A binder for this site has to cover a mostly helical surface where acidic side chains lie beside basic and hydrophobic ones, and covering a charged group costs it the water that surrounds it. The target is an RsbT co-antagonist protein RsbRD N-terminal domain-containing protein from Opitutae, and the binder is a nanobody. Every structure and outcome described here is computed, and none is measured.

Target sequence: MSLNRLEQTLFSYWEKHPDELRHWQAKVAQVARDSSPPGELARSIERELWEHCVERSPHVPALRDQAGGLHRVSLLNLAEHIIRLWGSPPKPKKPASPSV

Starting nanobody: QVQLVETGGGLVQAGGSLRLSCAASGSTSRISRMGWFRQAPGKEREFVAVIGRWFGSTYYADSVKGRFTISRDNGKNMVYLQMHSLKPEDTAIYYCAARVEAQYFNSYNYDYWGQGTQVTVSS

Co-folded model of the target and the binder:
């Protein structure tokens, strides 16, 4: 397993909160379909995962137990993992954005 | 330095709808989350809803799930709270708030706050 402790904690949290899990699943599926470069997509998800953990930390015991000045850690492995798990179906064959 | 200005509050009958708007101006490049809090008379300020900057993820207080929707307009630094099925218990001053990117896990307090807008739901 390449997930660090915080990444594992967040994944376990989702297993116990199916509404939040479904929200993240649907959102990942939607944005994976909308043609962001894969690296940019993973980075944007990673930044929001971190901020979500920060937001929830005083209210979720498993997250709160990691509080106390923990500096920024990467959640990129989890972000890449959920793109692989939930980013299906593959991007449709419709044309990329016809204008920029 | 960030300034937040709320609009859209008012008086509405129970079961009705309102849409609150929050305009952010100033040095907004570091803002990672924007959201809404509310404070009823005699009560502590409580969380309502938040939206993330990059992925647009959302989170809601249990008391408003299914009735309120937070959204944003990325091009205008605007955040909205669409409120439906309003109840007298939703009566409060609603505050827009913004948080910068956290460098530490315990940096969950919001950094910038608007002046508030009154929402009154009559029965």
């Amino acid at each position: 397993m390449s997930l660090n402790r915080l990444e594992q904690t967040l994944f376990s949290y989702w297993e116990k909160h199916p509404d939040e899990l479904r929200h993240w699943q649907a959102k990942v599926a939607q944005v994976a379909r909308d043609s962001s470069p894969p690296g940019e997509l993973a980075r944007s998800i990673e930044r929001e995962l971190w901020e979500h953990c920060v937001e929830r930390s005083p209210h979720v015991p498993a997250l709160r137990d990691q509080a106390g000045g923990l500096h920024r850690v990467s959640l990129l492995n989890l972000a890449e993992h959920i793109i692989r798990l939930w980013g299906s179906p593959p991007k449709p064959k419709k044309p990329a954005s016809p204008s920029v | 330095q960030v300034q937040l200005v709320e609009t859209g509050g008012g008086l509405v009958q129970a079961g009705g709808s309102l849409r609150l708007s929050c305009a952010a101006s100033g040095s907004t490049s570091r803002i990672s989350r924007m959201g809404w809090f509310r404070q009823a008379p005699g009560k502590e300020r409580e969380f309502v809803a938040v939206i993330g900057r990059w992925f647009g993820s959302t989170y809601y207080a249990d008391s408003v799930k299914g009735r309120f929707t937070i959204s944003r307009d990325n091009g205008k630094n605007m955040v909205y709270l669409q409120m439906h099925s309003l109840k007298p218990e939703d009566t409060a001053i609603y505050y827009c708030a913004a948080r910068v990117e956290a460098q530490y896990f315990n940096s969950y307090n919001y950094d910038y706050w608007g002046q508030g807008t009154q929402v009154t739901v009559s029965s």

Numbering is sequential along each chain, with no antibody scheme. Each step makes one replacement in the best design so far and is judged against that design.

The first step is R53E in CDR2, where the binder's Arg53 makes a backbone hydrogen bond to target Glu48. The calculation strongly disfavors it. The new glutamate has no lasting contact with the target, and binder Gly56 and Ser57 also lose their backbone bonds to Glu48. An added negative charge near this acid probably unsettles the loop.

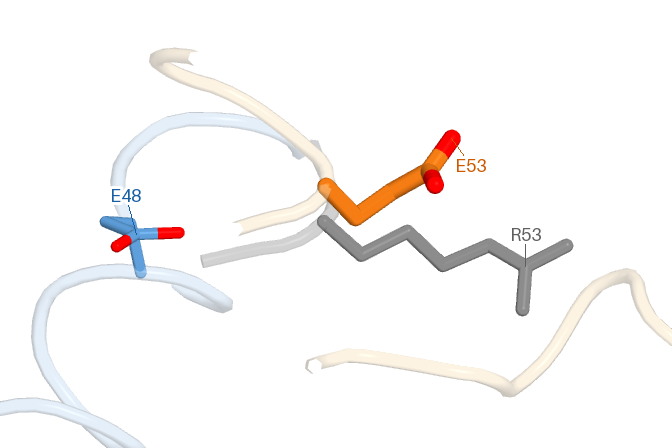
R53E beside target Glu48, with the old side chain in gray, the new one in orange and the target in blue. In every panel, a dashed line is a polar contact in that particular model; the text goes by what most predictions agree on, which may be fewer bonds.

E101L removes a CDR3 glutamate that forms a salt bridge with target Arg47 but also lies near the like charge of target Glu51. This replacement is heavily disfavored, and no reliable complex is predicted. The salt bridge may be worth more than the repulsion costs.

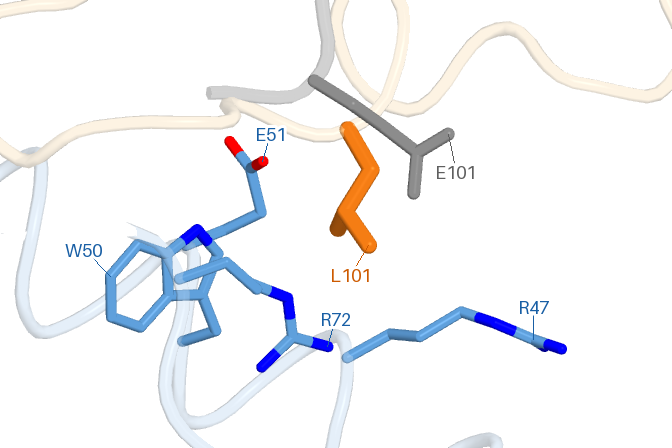
E101L with target Arg47, Trp50, Glu51 and Arg72.

In CDR2, S57E replaces a serine that rests against target Trp24 and hydrogen bonds to target Glu48 through both backbone and side chain. The calculation goes firmly against it. The glutamate instead touches and hydrogen bonds to target His23. It is longer than serine and cannot donate a bond to Glu48, which probably explains the loss.

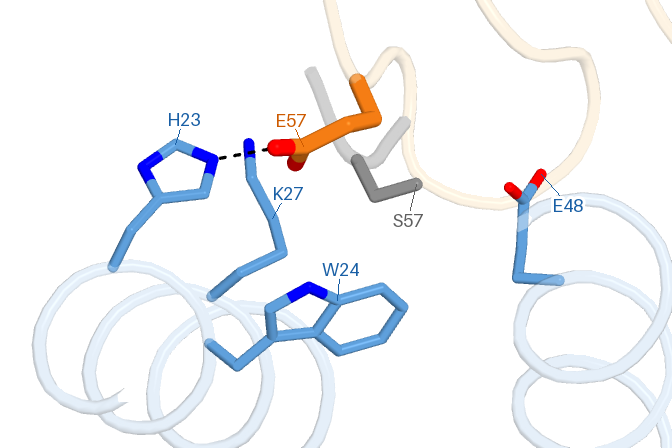
S57E with target His23, Trp24, Lys27 and Glu48.

F105V shrinks a CDR3 residue that sits among target Leu6, Trp50, Cys53, Val54, Ser57, Leu63, Gln66, Ala67 and Leu70. The replacement is disfavored. Valine keeps Trp50, Cys53, Ala67 and Leu70, including the main-chain bond to Leu70, and adds a backbone bond to target Ser57. Poorer filling of this largely hydrophobic pocket may be the cost, at least in this design.

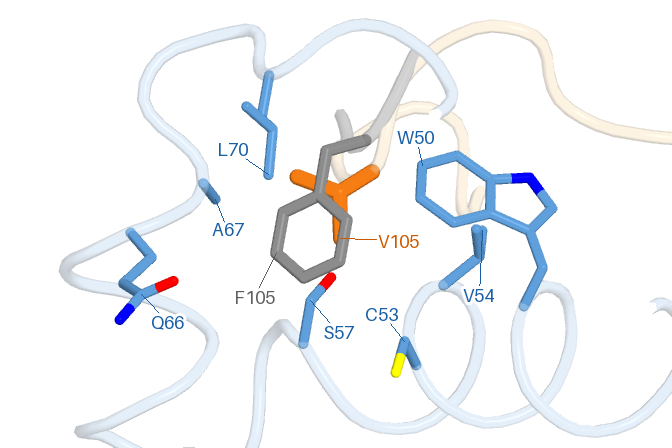
F105V among target Trp50, Cys53, Val54, Ser57, Gln66, Ala67 and Leu70.

A102V enlarges a CDR3 alanine that touches target Val54 and hydrogen bonds through its backbone to target Trp50 and Glu51. It is disfavored by a wide margin. Valine retains the Trp50 and Val54 contacts, but both it and binder Arg99 lose a hydrogen bond to Glu51. The branched side chain probably keeps the loop from lying close to the helix.

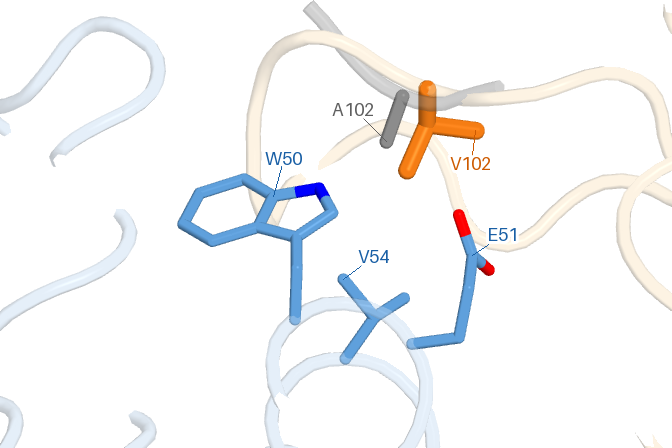
A102V with target Trp50, Glu51 and Val54.

The next step, W54F, concerns a CDR2 tryptophan lying against target Ser44, Arg47 and Glu48, with a backbone bond to Glu48. The calculation favors it, and it becomes the best design so far. Phenylalanine preserves those contacts and reaches target Glu51, while a backbone bond to Glu48 shifts from binder Arg53 to binder Gly52. The smaller ring may fit more easily against the aliphatic parts of these charged side chains.

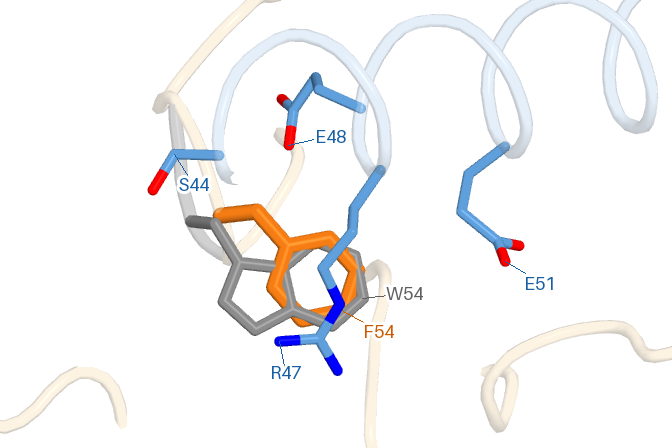
W54F with target Ser44, Arg47, Glu48 and Glu51.

With W54F carried forward, Y104N replaces the CDR3 tyrosine that leans on target His71. This is strongly disfavored. Asparagine touches target Leu70 instead, binder Ser32 loses its bond to target Glu51, and binder Phe54 moves from target Arg47 toward Val31 and Leu41. The ring on His71 may help set the position of the whole nanobody.

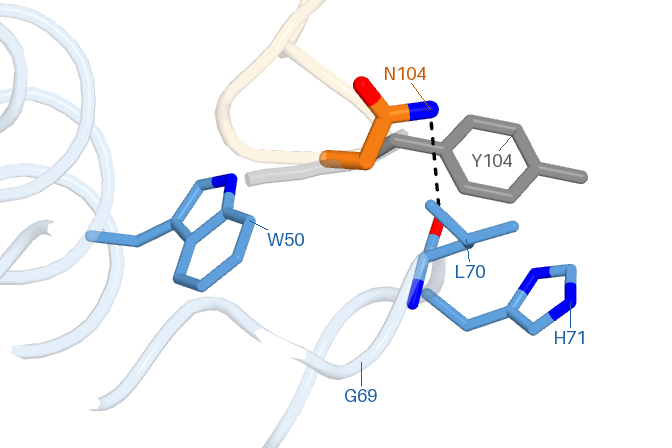
Y104N with target Trp50, Gly69, Leu70 and His71.

S57A takes the hydroxyl from the CDR2 serine, which now touches target Trp24 and Glu48 and still bonds twice to the latter. The calculation disfavors it sharply. Alanine stays against Glu48 but loses both hydrogen bonds and the Trp24 contact. Small size alone seems insufficient, probably because the carboxylate needs a donor.

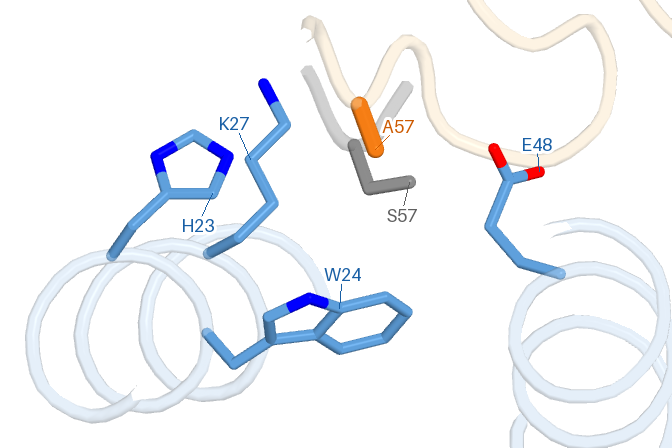
S57A with target His23, Trp24, Lys27 and Glu48.

F54H puts histidine in place of the binder ring lying on target Ser44, Arg47, Glu48 and Glu51. The result is strongly disfavored, with no trustworthy placement of the nanobody. Imidazole is smaller and more polar than the rings of phenylalanine or tryptophan, and may offer too little hydrophobic surface.

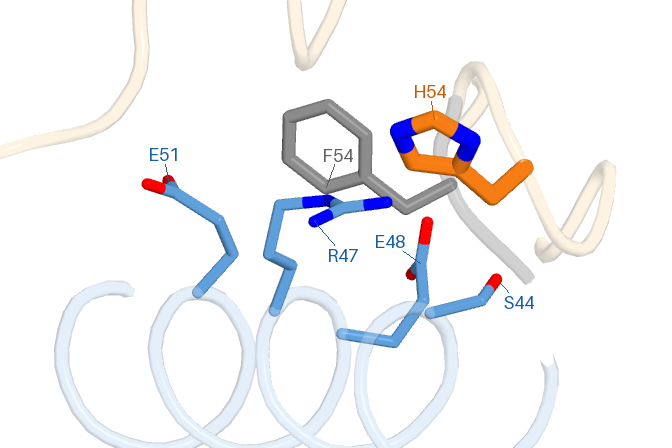
F54H with target Ser44, Arg47, Glu48 and Glu51.

S107A changes a CDR3 serine that only grazes target Val54. It is heavily disfavored by the calculation. Alanine settles against target Val54 and Pro58, while in CDR2 the binder's Gly52 and Phe55 lose backbone bonds to target Glu48. The local contacts do not explain the result, though the hydroxyl might support the shape of its own loop.

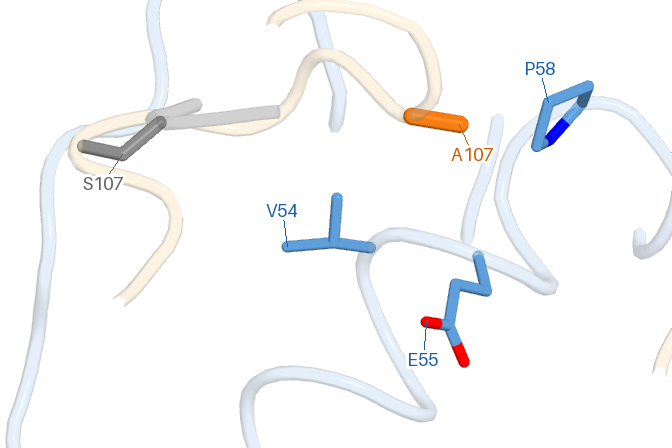
S107A with target Val54, Glu55 and Pro58, the old binder laid onto the new pose.

F55V trims a CDR2 phenylalanine that contacts target Trp24, Lys27, Val28, Val31, Ile45 and Glu48, with a backbone bond to Glu48. This replacement is favored and joins W54F in the best design so far. Valine gives up Trp24 and Val28, keeps the rest, and gains contact with target Ser44 and a backbone bond to Lys27. A compact hydrophobic group may let the loop sit closer between the helices.

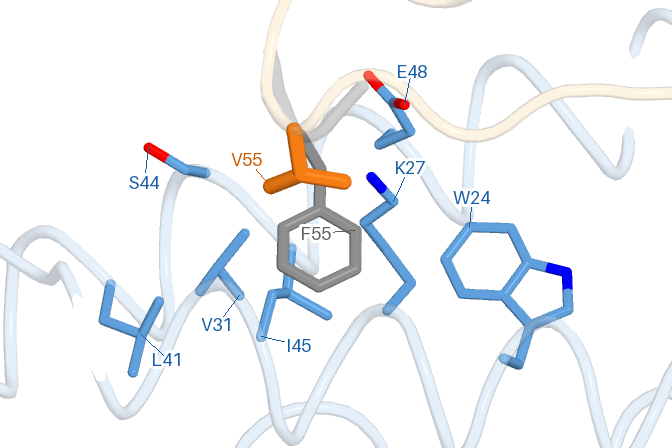
F55V among target Trp24, Lys27, Val31, Leu41, Ser44, Ile45 and Glu48.

R99D reverses the charge of a CDR3 arginine that forms salt bridges with target Glu51 and Glu55 and bonds to the Glu51 backbone. The calculation comes down heavily against it and finds no dependable complex. Aspartate would face two acids, likely turning attraction into repulsion.

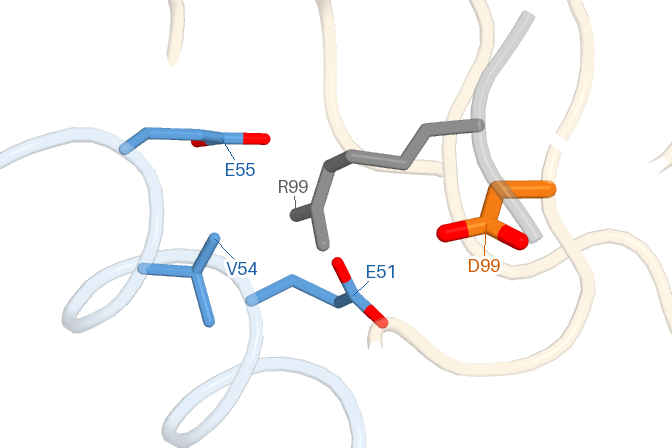
R99D with target Glu51, Val54 and Glu55.

S57Q offers a neutral amide in place of the binder serine that touches target Trp24 and bonds to target Glu48. It is strongly disfavored, and the binder's position becomes uncertain. Glutamine can donate hydrogen bonds but is probably too long. Taken with the glutamate and alanine results, this suggests a need for a short donor.

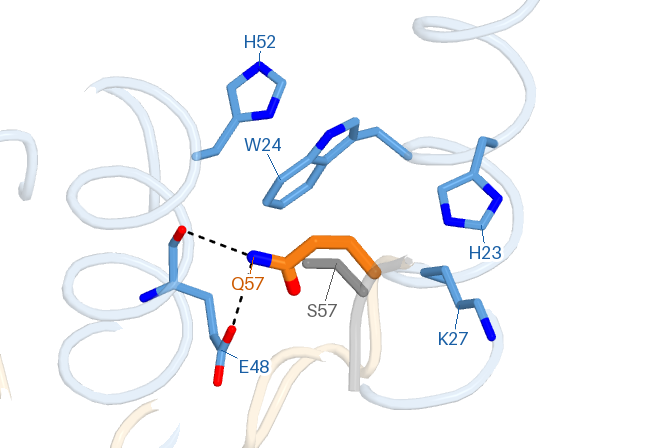
S57Q with target His23, Trp24, Lys27, Glu48 and His52.

In CDR1, S32H replaces a serine that touches and hydrogen bonds to target Glu51. The calculation disfavors this by a large margin and yields no convincing arrangement of the two chains. The ring may be too bulky to bond at the short distance that serine does.

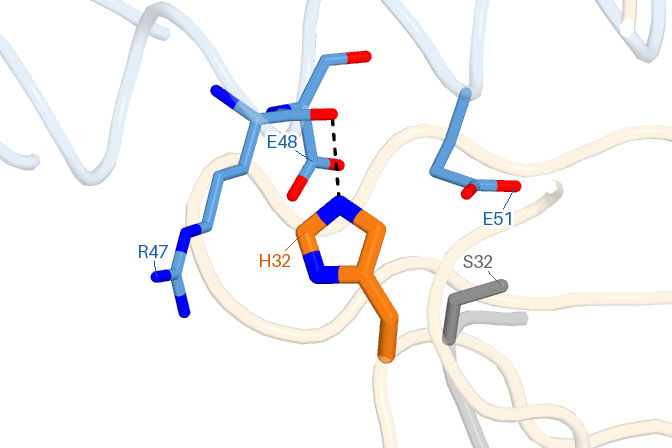
S32H with target Arg47, Glu48 and Glu51.

F105V is tried again, now alongside W54F and F55V, with the binder's Phe105 still filling the pocket around target Trp50, Leu63 and Leu70. The calculation shows no clear preference, so phenylalanine stays. Valine only touches target Ala67 and makes a backbone bond to target Ser57. The contacts do not explain why so much packing can be lost, but the cost appears to depend on the rest of the binder.

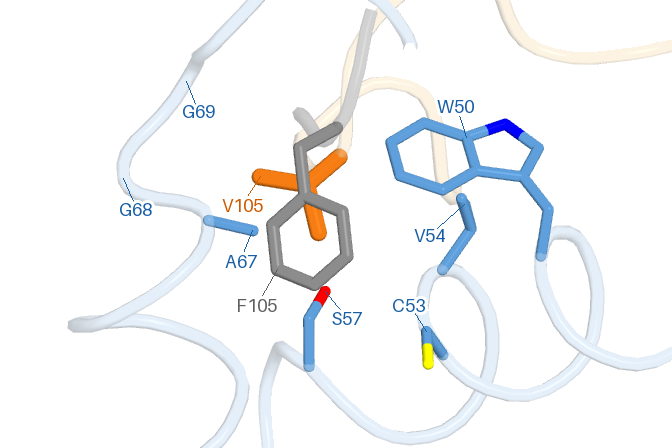
F105V with target Trp50, Cys53, Val54, Ser57, Ala67, Gly68 and Gly69.

R33A cuts back a CDR1 arginine that forms a salt bridge with target Glu55, lies against target Glu51 and bonds to its backbone. The replacement is strongly disfavored. Alanine holds no stable contact, binder Arg99 loses its bond to the Glu51 backbone, and binder Tyr110 no longer packs against Glu55. The arginine probably both offsets the acids and steadies its neighbors.

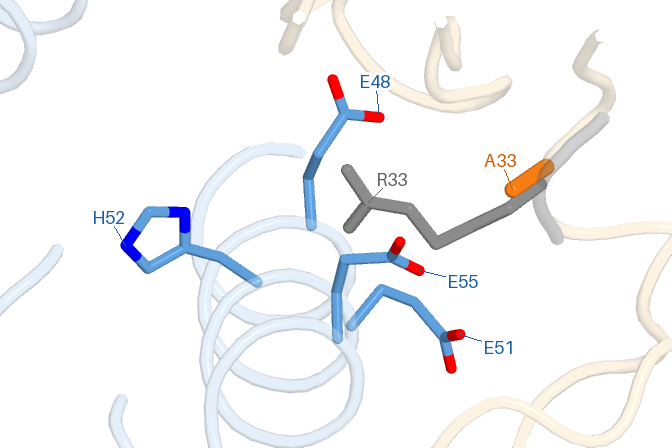
R33A with target Glu48, Glu51, His52 and Glu55.

F54A removes the CDR2 ring that covers target Ser44, Arg47 and Glu48. Here the calculation is strongly unfavorable, and no credible complex emerges. A methyl group probably leaves too much of this patch uncovered, consistent with the histidine result.

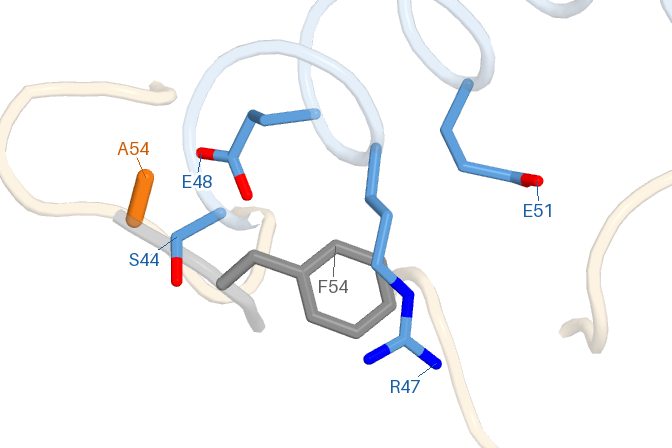
F54A with target Ser44, Arg47, Glu48 and Glu51, the variant laid onto the earlier design's pose.

The best design overall is W54F+F55V. The calculation favors it over the starting nanobody and predicts its interface with confidence.

Final nanobody: QVQLVETGGGLVQAGGSLRLSCAASGSTSRISRMGWFRQAPGKEREFVAVIGRFVGSTYYADSVKGRFTISRDNGKNMVYLQMHSLKPEDTAIYYCAARVEAQYFNSYNYDYWGQGTQVTVSS

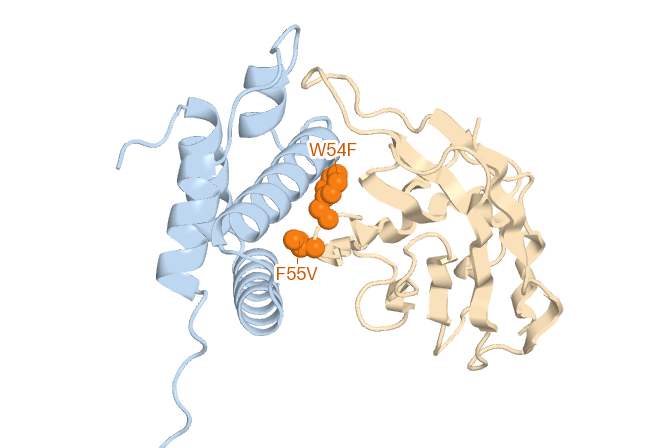
The whole final complex, with the target in pale blue, the binder in pale orange and the side chains changed by W54F+F55V as orange spheres.

The predictions favor a binder that meets the target's Glu48, Glu51 and Glu55 with positive charges and well-placed hydrogen bond donors. On the binder, that means arginines at 33 and 99, serines at 32 and 57, and a CDR2 backbone turned toward Glu48. Binder Glu101 is an acid worth keeping, since it pairs with target Arg47.

For packing, the predictions prefer phenylalanine at binder position 54, compact valine at 55, alanine at 102 and tyrosine at 104. Binder Phe105 makes the broadest contact, although valine does about as well once CDR2 carries both replacements. Serine is preferred to alanine at binder position 107, for reasons that remain unclear. The changes to avoid, by these predictions, are acids at binder positions 53, 57 and 99, added bulk at 32, 57 and 102, loss of the hydroxyl at 57, and small or polar substitutes for the rings at 54 and 104.